# Swaps in a nanobody designed against VapC

The target is the tRNA(fMet)-specific endonuclease VapC from Candidatus Venteria ishoeyi.

Target sequence: MKYMLDTNTCIYLMKGKPACVREKMLSLHGQEFFLSSIVISELWFGVFKSQQVDKNILILKCFIEPFTELTYGDAANQVYGNIRAKLQKMGTPIGSLDMLIAAHALAESACLVSNNTKEFSRVEGLVLENWIV

Starting nanobody, numbered sequentially: QVQLVESGGGLVRPGGSLRLSCAASGSLSLFSYVGWYRQAPGKQRELVARIKSSGGTDYADSVKGRFTISRDNAKNAVYLQMNSLKPEDTAVYYCNAEFGGLDEDDYWGQGTQVTVSS

Folding the sequences together gives this model.
């Protein structure tokens, strides 16, 4: 199965807390784990916002390296347009960055890993897992 | 939880070879570094060799040209080929996996003894 991680899930993995998130990921043998370029951008924002920028640059580079980055591209562009139109018509908005991440996961036929299932469940056809128990 | 188990240690004469193996119970490919440290009696544990998820390698100067680290992602295993062994290579060798992150959650094996002597 293809998994895409949202920004918060990456933060939980880097902090090792809650431990169940990292334990779950490491138990999934032979699965593919991807990071959207959108999520990677948000993680870099966190680094430059932090009190220990130089240290956190090195940490983020090490964290990202085992994952495959997926660039937000034309397939995601089209999915985004469709999702946004549907959510607007229904009057059920989600956050702008979350919408990009959801569109990317859907375009890649990936399972999105997030604890924000309340908002992401509004996206039709998106496969979700919450690794926080 | 990931467990690391070393094997392949033993007694070998100077100039001989050994191949160490480290098997993992989980996905080693998700760690930033996987590798080998060693500790001789009365000395501090030191890096021997490590390999990045991307394939890049680091070696201690004392082992360059003699030791080769490799890994098999399908078997969740990492290997250390040790050639031209010297008595000063005598130590307990530990498998190590380093997750990229803000915490200090390194994963360690129990170690395997390598003894190089006549």
């Amino acid at each position: 199965m293809k998994y895409m991680l949202d920004t918060n899930t990456c933060i939980y993995l880097m902090k090792g807390k809650p431990a169940c998130v990292r334990e779950k990921m490491l138990s999934l043998h032979g699965q593919e784990f991807f990071l959207s370029s959108i999520v990677i951008s948000e993680l870099w924002f966190g680094v430059f916002k932090s009190q220990q920028v130089d240290k956190n640059i090195l940490i983020l580079k090490c964290f990202i390296e085992p994952f495959t980055e997926l660039t937000y591209g034309d397939a995601a562009n089209q999915v985004y347009g469709n999702i946004r139109a549907k959510l607007q018509k229904m009057g059920t908005p989600i956050g702008s960055l979350d919408m990009l991440i959801a569109a990317h996961a859907l375009a890649e036929s990936a399972c999105l890993v997030s604890n924000n299932t309340k908002e992401f469940s509004r996206v039709e056809g998106l496969v979700l897992e919450n690794w926080i128990v | 939880q990931v467990q690391l188990v070393e094997s392949g240690g033993g007694l070998v004469r100077p100039g001989g070879s050994l191949r160490l193996s480290c098997a993992a119970s989980g996905s080693l490919s998700l760690f930033s570094y996987v590798g080998w440290y060693r500790q001789a009696p009365g000395k501090q544990r030191e890096l021997v060799a490590r390999i990045k998820s991307s394939g890049g390698t680091d070696y201690a100067d004392s082992v360059k040209g003699r030791f080769t680290i490799s890994r098999d992602n399908a078997k969740n295993a990492v290997y250390l080929q040790m050639n031209s062994l010297k008595p000063e290579d005598t130590a307990v060798y530990y498998c190590n996996a380093e997750f990229g992150g803000l915490d200090e959650d390194d994963y360690w094996g129990q170690g395997t003894q390598v003894t190089v002597s006549s």

All structures here are computer models, and every effect on binding is predicted from them rather than measured.

## 1. Leu30 and Leu102

The binder takes methionine in place of Leu30 in CDR1 and valine in place of Leu102 in CDR3. Leu30 rests against target Met25, Leu26 and Phe33, while Leu102 touches target Lys15 and Ile59 and shares a backbone hydrogen bond with Met14.

The pair is predicted to be neutral, so the starting nanobody remains the working design. Met30 trades target Leu26 for Pro66 and Phe67, and Val102 loses Ile59 but keeps the backbone bond. Both sites seem to tolerate modest hydrophobic changes.

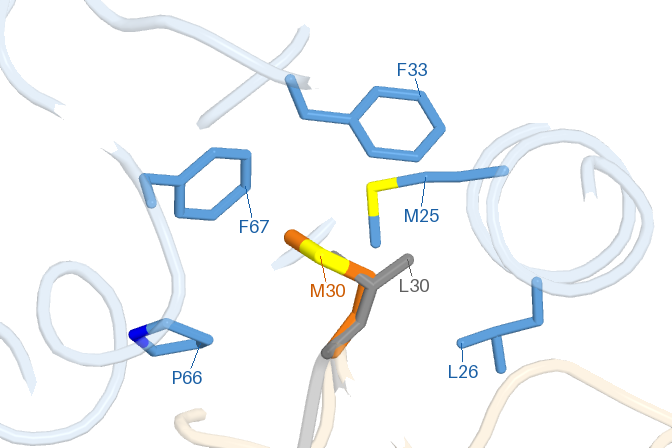
Methionine (orange) in place of Leu30 (gray), with target Met25, Leu26, Phe33, Pro66 and Phe67 in blue. These views use one predicted model apiece and draw its polar contacts as dashes; a bond that most other predictions lack is treated as absent in the text.

## 2. Phe31, Gly101 and Tyr107

This variant has tryptophan in place of Phe31 in CDR1, plus valine in place of Gly101 and tryptophan in place of Tyr107 in CDR3. Phe31 lies against target Leu26, Gly101 grazes target Met14 and Ile59, and Tyr107 brushes target Arg22 and Leu26.

The set is predicted to be strongly deleterious. No reliable binding pose emerges. All three residues grow, so crowding is plausible.

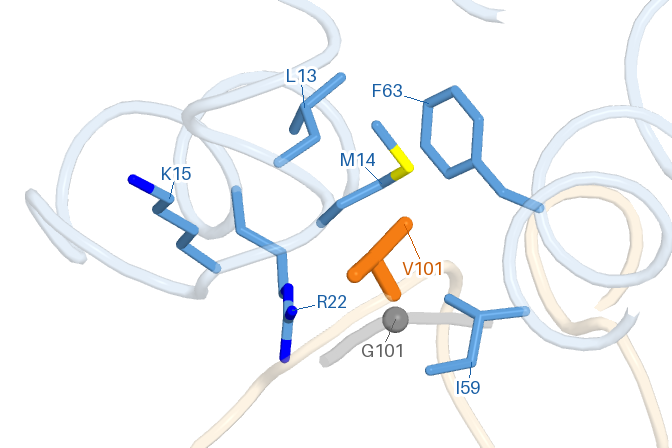
Valine in place of Gly101, overlaid on the earlier pose near target Met14, Ile59 and Phe63.

## 3. Leu30 and Ser54

Arginine goes in place of Leu30, at the target's Met25, Leu26 and Phe33 patch, and glycine in place of Ser54, a CDR2 residue hydrogen-bonded to target Glu65.

The predicted effect is strongly deleterious, and the binder's placement becomes uncertain. A charge on a hydrophobic patch could be responsible, as could the missing serine hydroxyl.

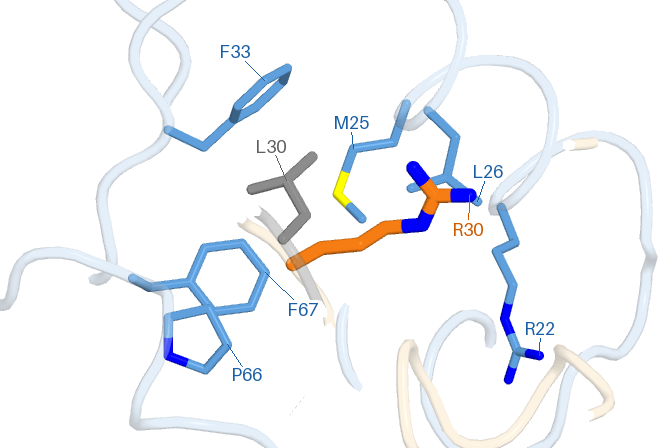
Arginine in place of Leu30, overlaid on the earlier pose near target Met25, Leu26 and Phe33.

## 4. Phe31, Ser53 and Gly101

The swaps are isoleucine in place of Phe31, tyrosine in place of Ser53 in CDR2, and methionine in place of Gly101. The old residues touch target Leu26, Pro66 and, faintly, Met14 and Ile59, respectively.

Together they are predicted to be strongly deleterious. With no dependable pose the cause is unclear, though positions 53 and 101 may lack room for large side chains.

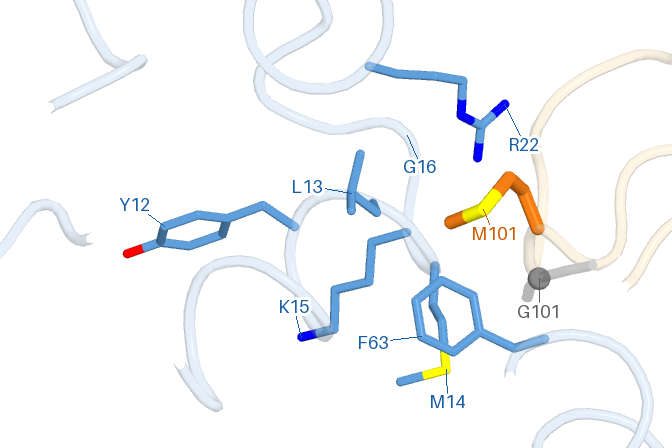
Methionine in place of Gly101, overlaid on the earlier pose near target Leu13, Met14 and Arg22.

## 5. Ser53 and Phe99

Here glycine stands in place of Ser53, beside target Pro66, and tryptophan in place of Phe99, a CDR3 residue nestled among target Leu13, Arg22, Met25 and Phe63.

This variant is predicted to be strongly deleterious and cannot be placed with confidence. The larger ring may overfill the pocket, or glycine may loosen CDR2.

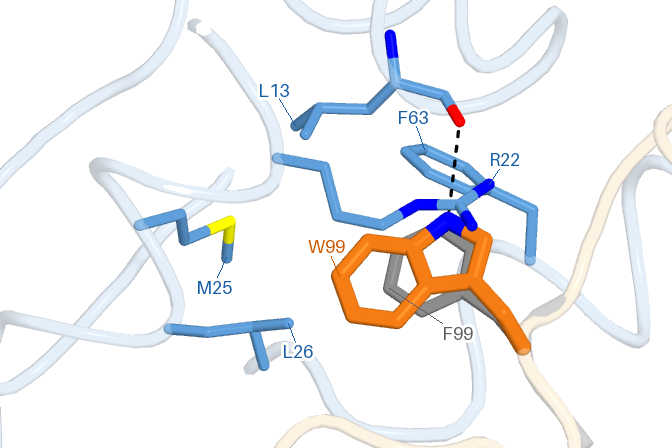
Tryptophan in place of Phe99, with target Leu13, Arg22, Met25, Leu26 and Phe63.

## 6. Phe99 and Gly101

Serine in place of Phe99 removes the ring from that pocket, and aspartate in place of Gly101 adds a charge near target Met14 and Ile59.

The prediction is strongly deleterious, with no trustworthy contacts to inspect. Polar side chains probably suit this largely hydrophobic surface poorly.

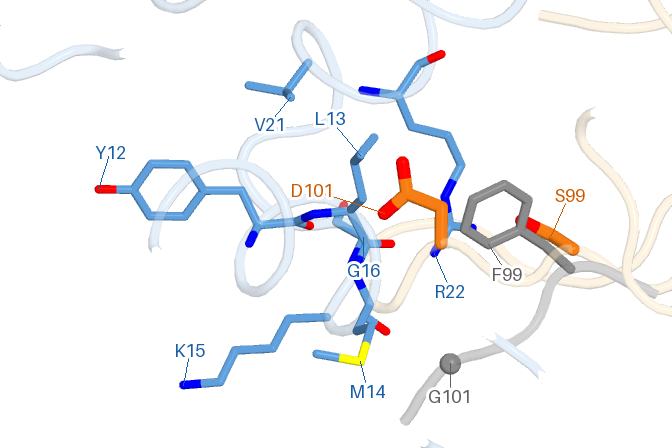
Serine in place of Phe99 and aspartate in place of Gly101, overlaid on the earlier pose near target Leu13, Met14 and Arg22.

## 7. Gly26 and Tyr107

The binder receives tyrosine in place of Gly26 in CDR1 and glutamine in place of Tyr107. Gly26 lightly touches target Leu26 and His29, and Tyr107 skims target Arg22 and Leu26.

These swaps are predicted to be deleterious. Tyr26 settles against target Leu26 and His29, but Gln107 finds no steady partner and binder Val2 loses its contact with Leu26. The new ring may merely displace existing packing.

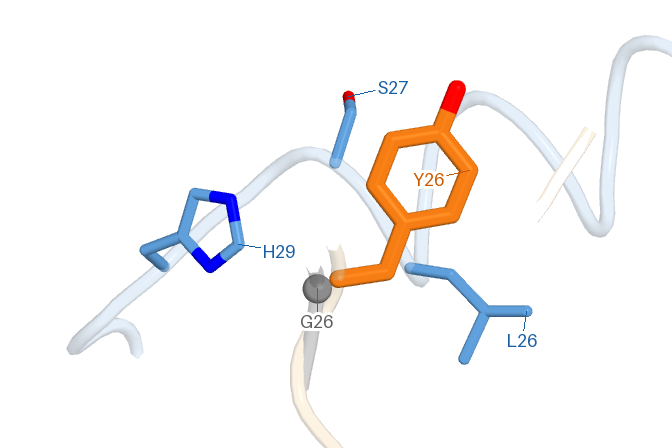
Tyrosine in place of Gly26, with target Leu26, Ser27 and His29.

## 8. Ser29, Gly101 and Leu102

This variant carries tyrosine in place of Ser29 in CDR1, methionine in place of Gly101 and isoleucine in place of Leu102. Ser29 just reaches target Pro66, and the other two lie along target Met14, Lys15 and Ile59.

The combination is predicted to be strongly deleterious, and its pose is unresolved. Since position 102 accepted branched valine, bulk at 29 or 101 is the likelier cause.

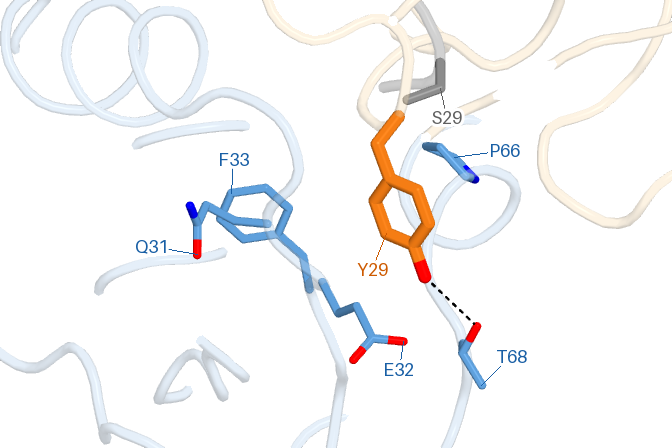
Tyrosine in place of Ser29, with target Gln31, Phe33 and Pro66.

## 9. Ser29 and Gly101

Arginine in place of Ser29 and tyrosine in place of Gly101 enlarge two residues that only graze the target, the first at Pro66 and the second at Met14 and Ile59.

The result is predicted to be deleterious. Again no convincing pose forms, perhaps because CDR3 needs glycine's small size or backbone freedom.

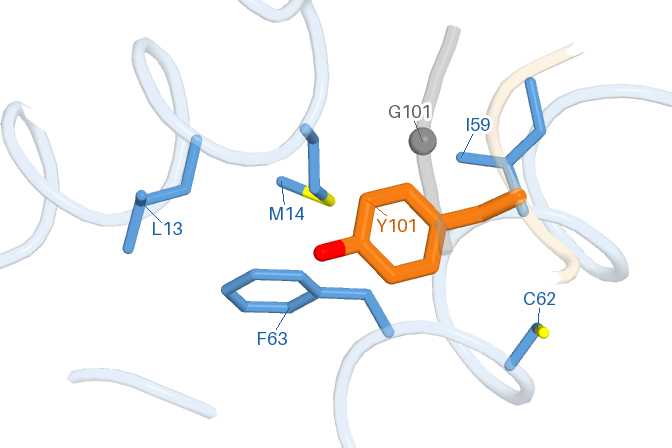
Tyrosine in place of Gly101, with target Met14, Ile59 and Phe63.

## 10. Leu30, Ser54 and Phe99

The swaps put glutamine in place of Leu30, histidine in place of Ser54 and tryptophan in place of Phe99. Leu30 and Phe99 both touch target Met25, and Ser54 bonds to target Glu65.

A strongly deleterious effect is predicted, without a reliable pose. Three contact sites change at once, so none can be singled out.

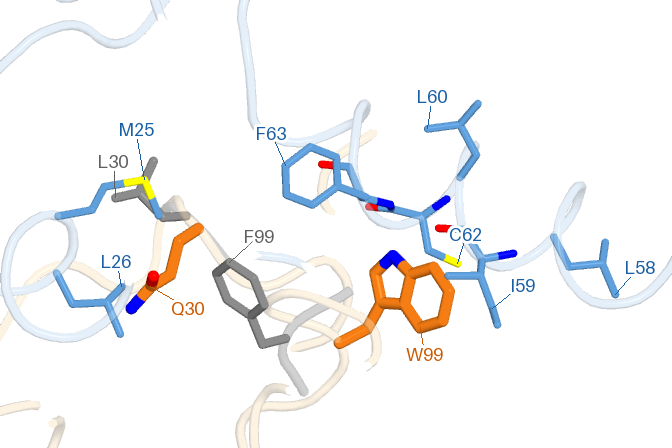
Tryptophan in place of Phe99 and glutamine in place of Leu30, overlaid on the earlier pose near target Met25, Leu26 and Phe63.

## 11. Ser32 and Lys52

CDR1 takes leucine in place of Ser32, which touches target Cys62 and hydrogen-bonds to its backbone. CDR2 takes arginine in place of Lys52, which leans on target Glu65.

The pair is predicted to be beneficial and enters the working design. Leu32 gives up the hydrogen bond but covers Cys62 and Glu65, and Arg52 forms a salt bridge with Glu65. Binder Ser53 and Ser54 each add a hydrogen bond to that glutamate. This network probably outweighs CDR3's lost contacts with target Leu13 and Lys15.

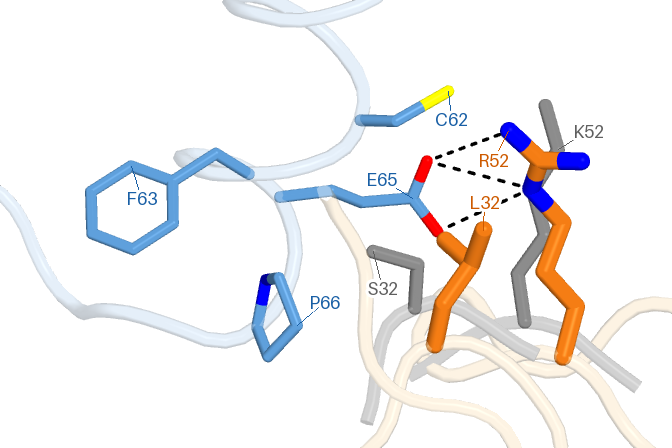
Leucine in place of Ser32 and arginine in place of Lys52, with target Cys62, Glu65 and Pro66.

## 12. Leu102 and Asp103

Next come tyrosine in place of Leu102 and glutamate in place of Asp103. Leu102 bonds to the backbone of target Met14 and touches Lys15 and Ile59, whereas Asp103 now has no steady partner.

This variant is predicted to be beneficial, and both swaps are carried forward. Tyr102 keeps those contacts and also packs against Met14. Glu103 makes a salt bridge with target Lys17, and binder Asp105 gains one with target Arg22. The broader ring and the longer acid may both contribute.

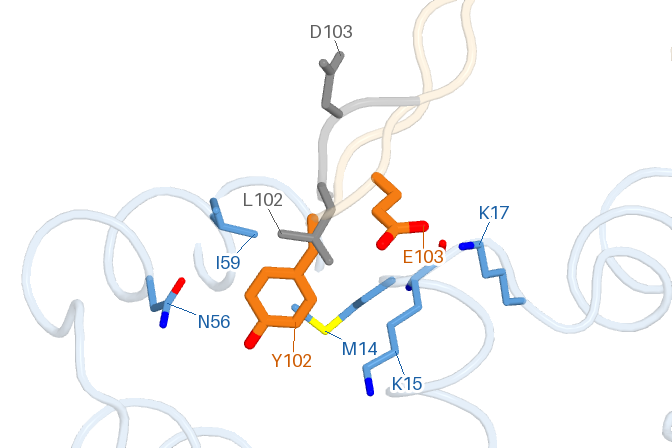
Tyrosine in place of Leu102 and glutamate in place of Asp103, with target Met14, Lys15, Lys17 and Ile59.

## 13. Phe99 and Gly101

Aspartate goes in place of Phe99, which here touches target Leu13, Arg22, Met25 and Phe63, and tryptophan in place of Gly101, near target Met14 and Ile59.

The change is predicted to be strongly deleterious and is dropped. The binder adopts a different pose, with Asp99 paired to target Lys49 and Trp101 against a patch including target Ile11 and Phe45. The move suggests that the original site no longer fits this loop.

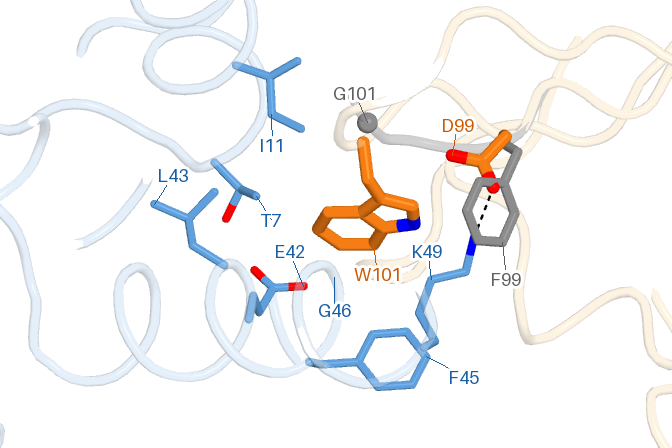
Aspartate in place of Phe99 and tryptophan in place of Gly101 near target Ile11, Phe45 and Lys49, with the old binder overlaid on the new pose.

## 14. Gly100, Glu104 and Asp105

CDR3 receives tyrosine in place of Gly100, valine in place of Glu104 and tyrosine in place of Asp105. Gly100 brushes target Phe63, Glu104 has no lasting contact, and Asp105 forms the salt bridge with target Arg22.

The trio is predicted to be strongly beneficial and joins the working design. Tyr100 meets target Cys62, while Tyr105 lies against target Gly16 and Arg22 and hydrogen-bonds to the Lys15 backbone. Val104 has no steady partner. Elsewhere, binder Leu32 reaches target Pro66, and binder Asn76 and Tyr107 bond to target His29 and Arg22, respectively. Wider aromatic coverage seems to more than repay the lost salt bridge.

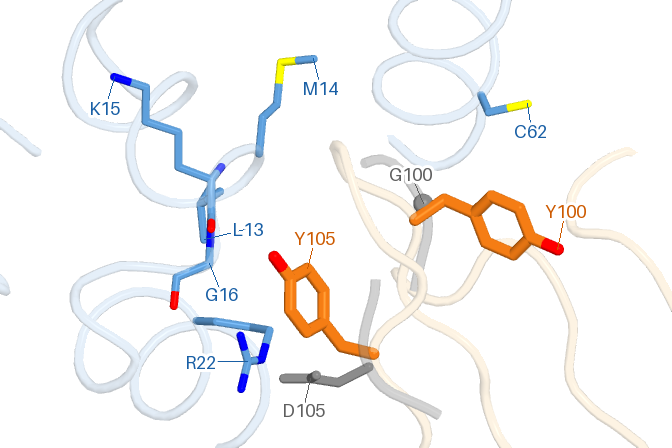
Tyrosines in place of Gly100 and Asp105, with target Lys15, Gly16, Arg22 and Cys62.

## 15. Phe99 and Val104

This variant has tryptophan in place of Phe99, which touches target Leu13, Arg22, Met25, Leu26 and Phe63, and serine in place of Val104, which makes no steady contact.

It is predicted to be strongly deleterious. Trp99 gains a hydrogen bond to the Leu13 backbone but loses Phe63, and Ser104 finds no partner. The binder's hydrogen bonds to target His29 and Lys15 also vanish, suggesting that the larger ring disturbs the wider fit.

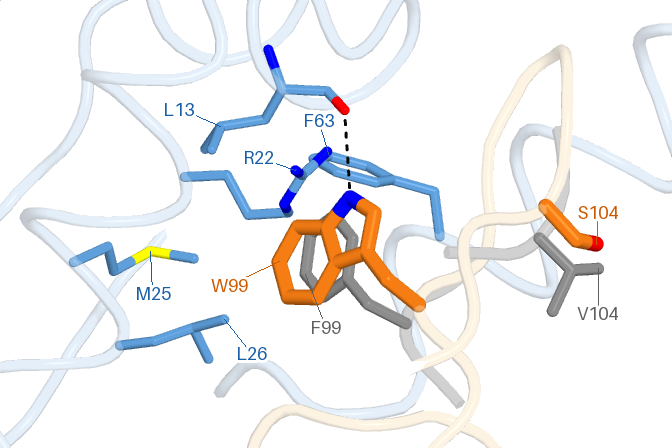
Tryptophan in place of Phe99 and serine in place of Val104, with target Leu13, Arg22, Met25 and Phe63.

## The resulting design

Variant 14 is the best overall and is predicted to be far better than the start. It carries the new residues Leu32, Arg52, Tyr100, Tyr102, Glu103, Val104 and Tyr105.

Final sequence: QVQLVESGGGLVRPGGSLRLSCAASGSLSLFLYVGWYRQAPGKQRELVARIRSSGGTDYADSVKGRFTISRDNAKNAVYLQMNSLKPEDTAVYYCNAEFYGYEVYDYWGQGTQVTVSS

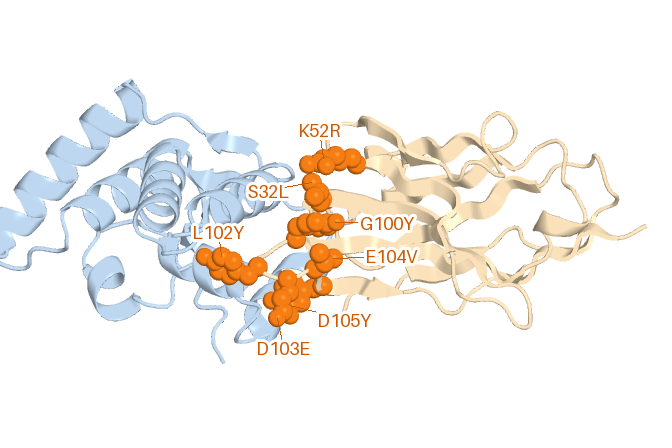
The final complex, with the target pale blue, the binder pale orange and the changed side chains as orange spheres.

## What the target wants from a binder

The predictions favor a hydrophobic center, with phenylalanine at binder position 99 and leucine or methionine at 30, both against target Met25. Around it they favor tyrosines at 100, 102 and 105, covering target Cys62, Met14 to Gly16 and Arg22, along with leucine at 32 and the original Tyr107. Charged target residues are best met by polar partners: Arg52, Ser53 and Ser54 for target Glu65, and Glu103 for target Lys17.

The predictions disfavor replacing Phe99, even with tryptophan, adding a side chain at Gly101, or making position 30 polar. Every variant combines swaps, so these preferences are inferred from groups of changes rather than established one position at a time.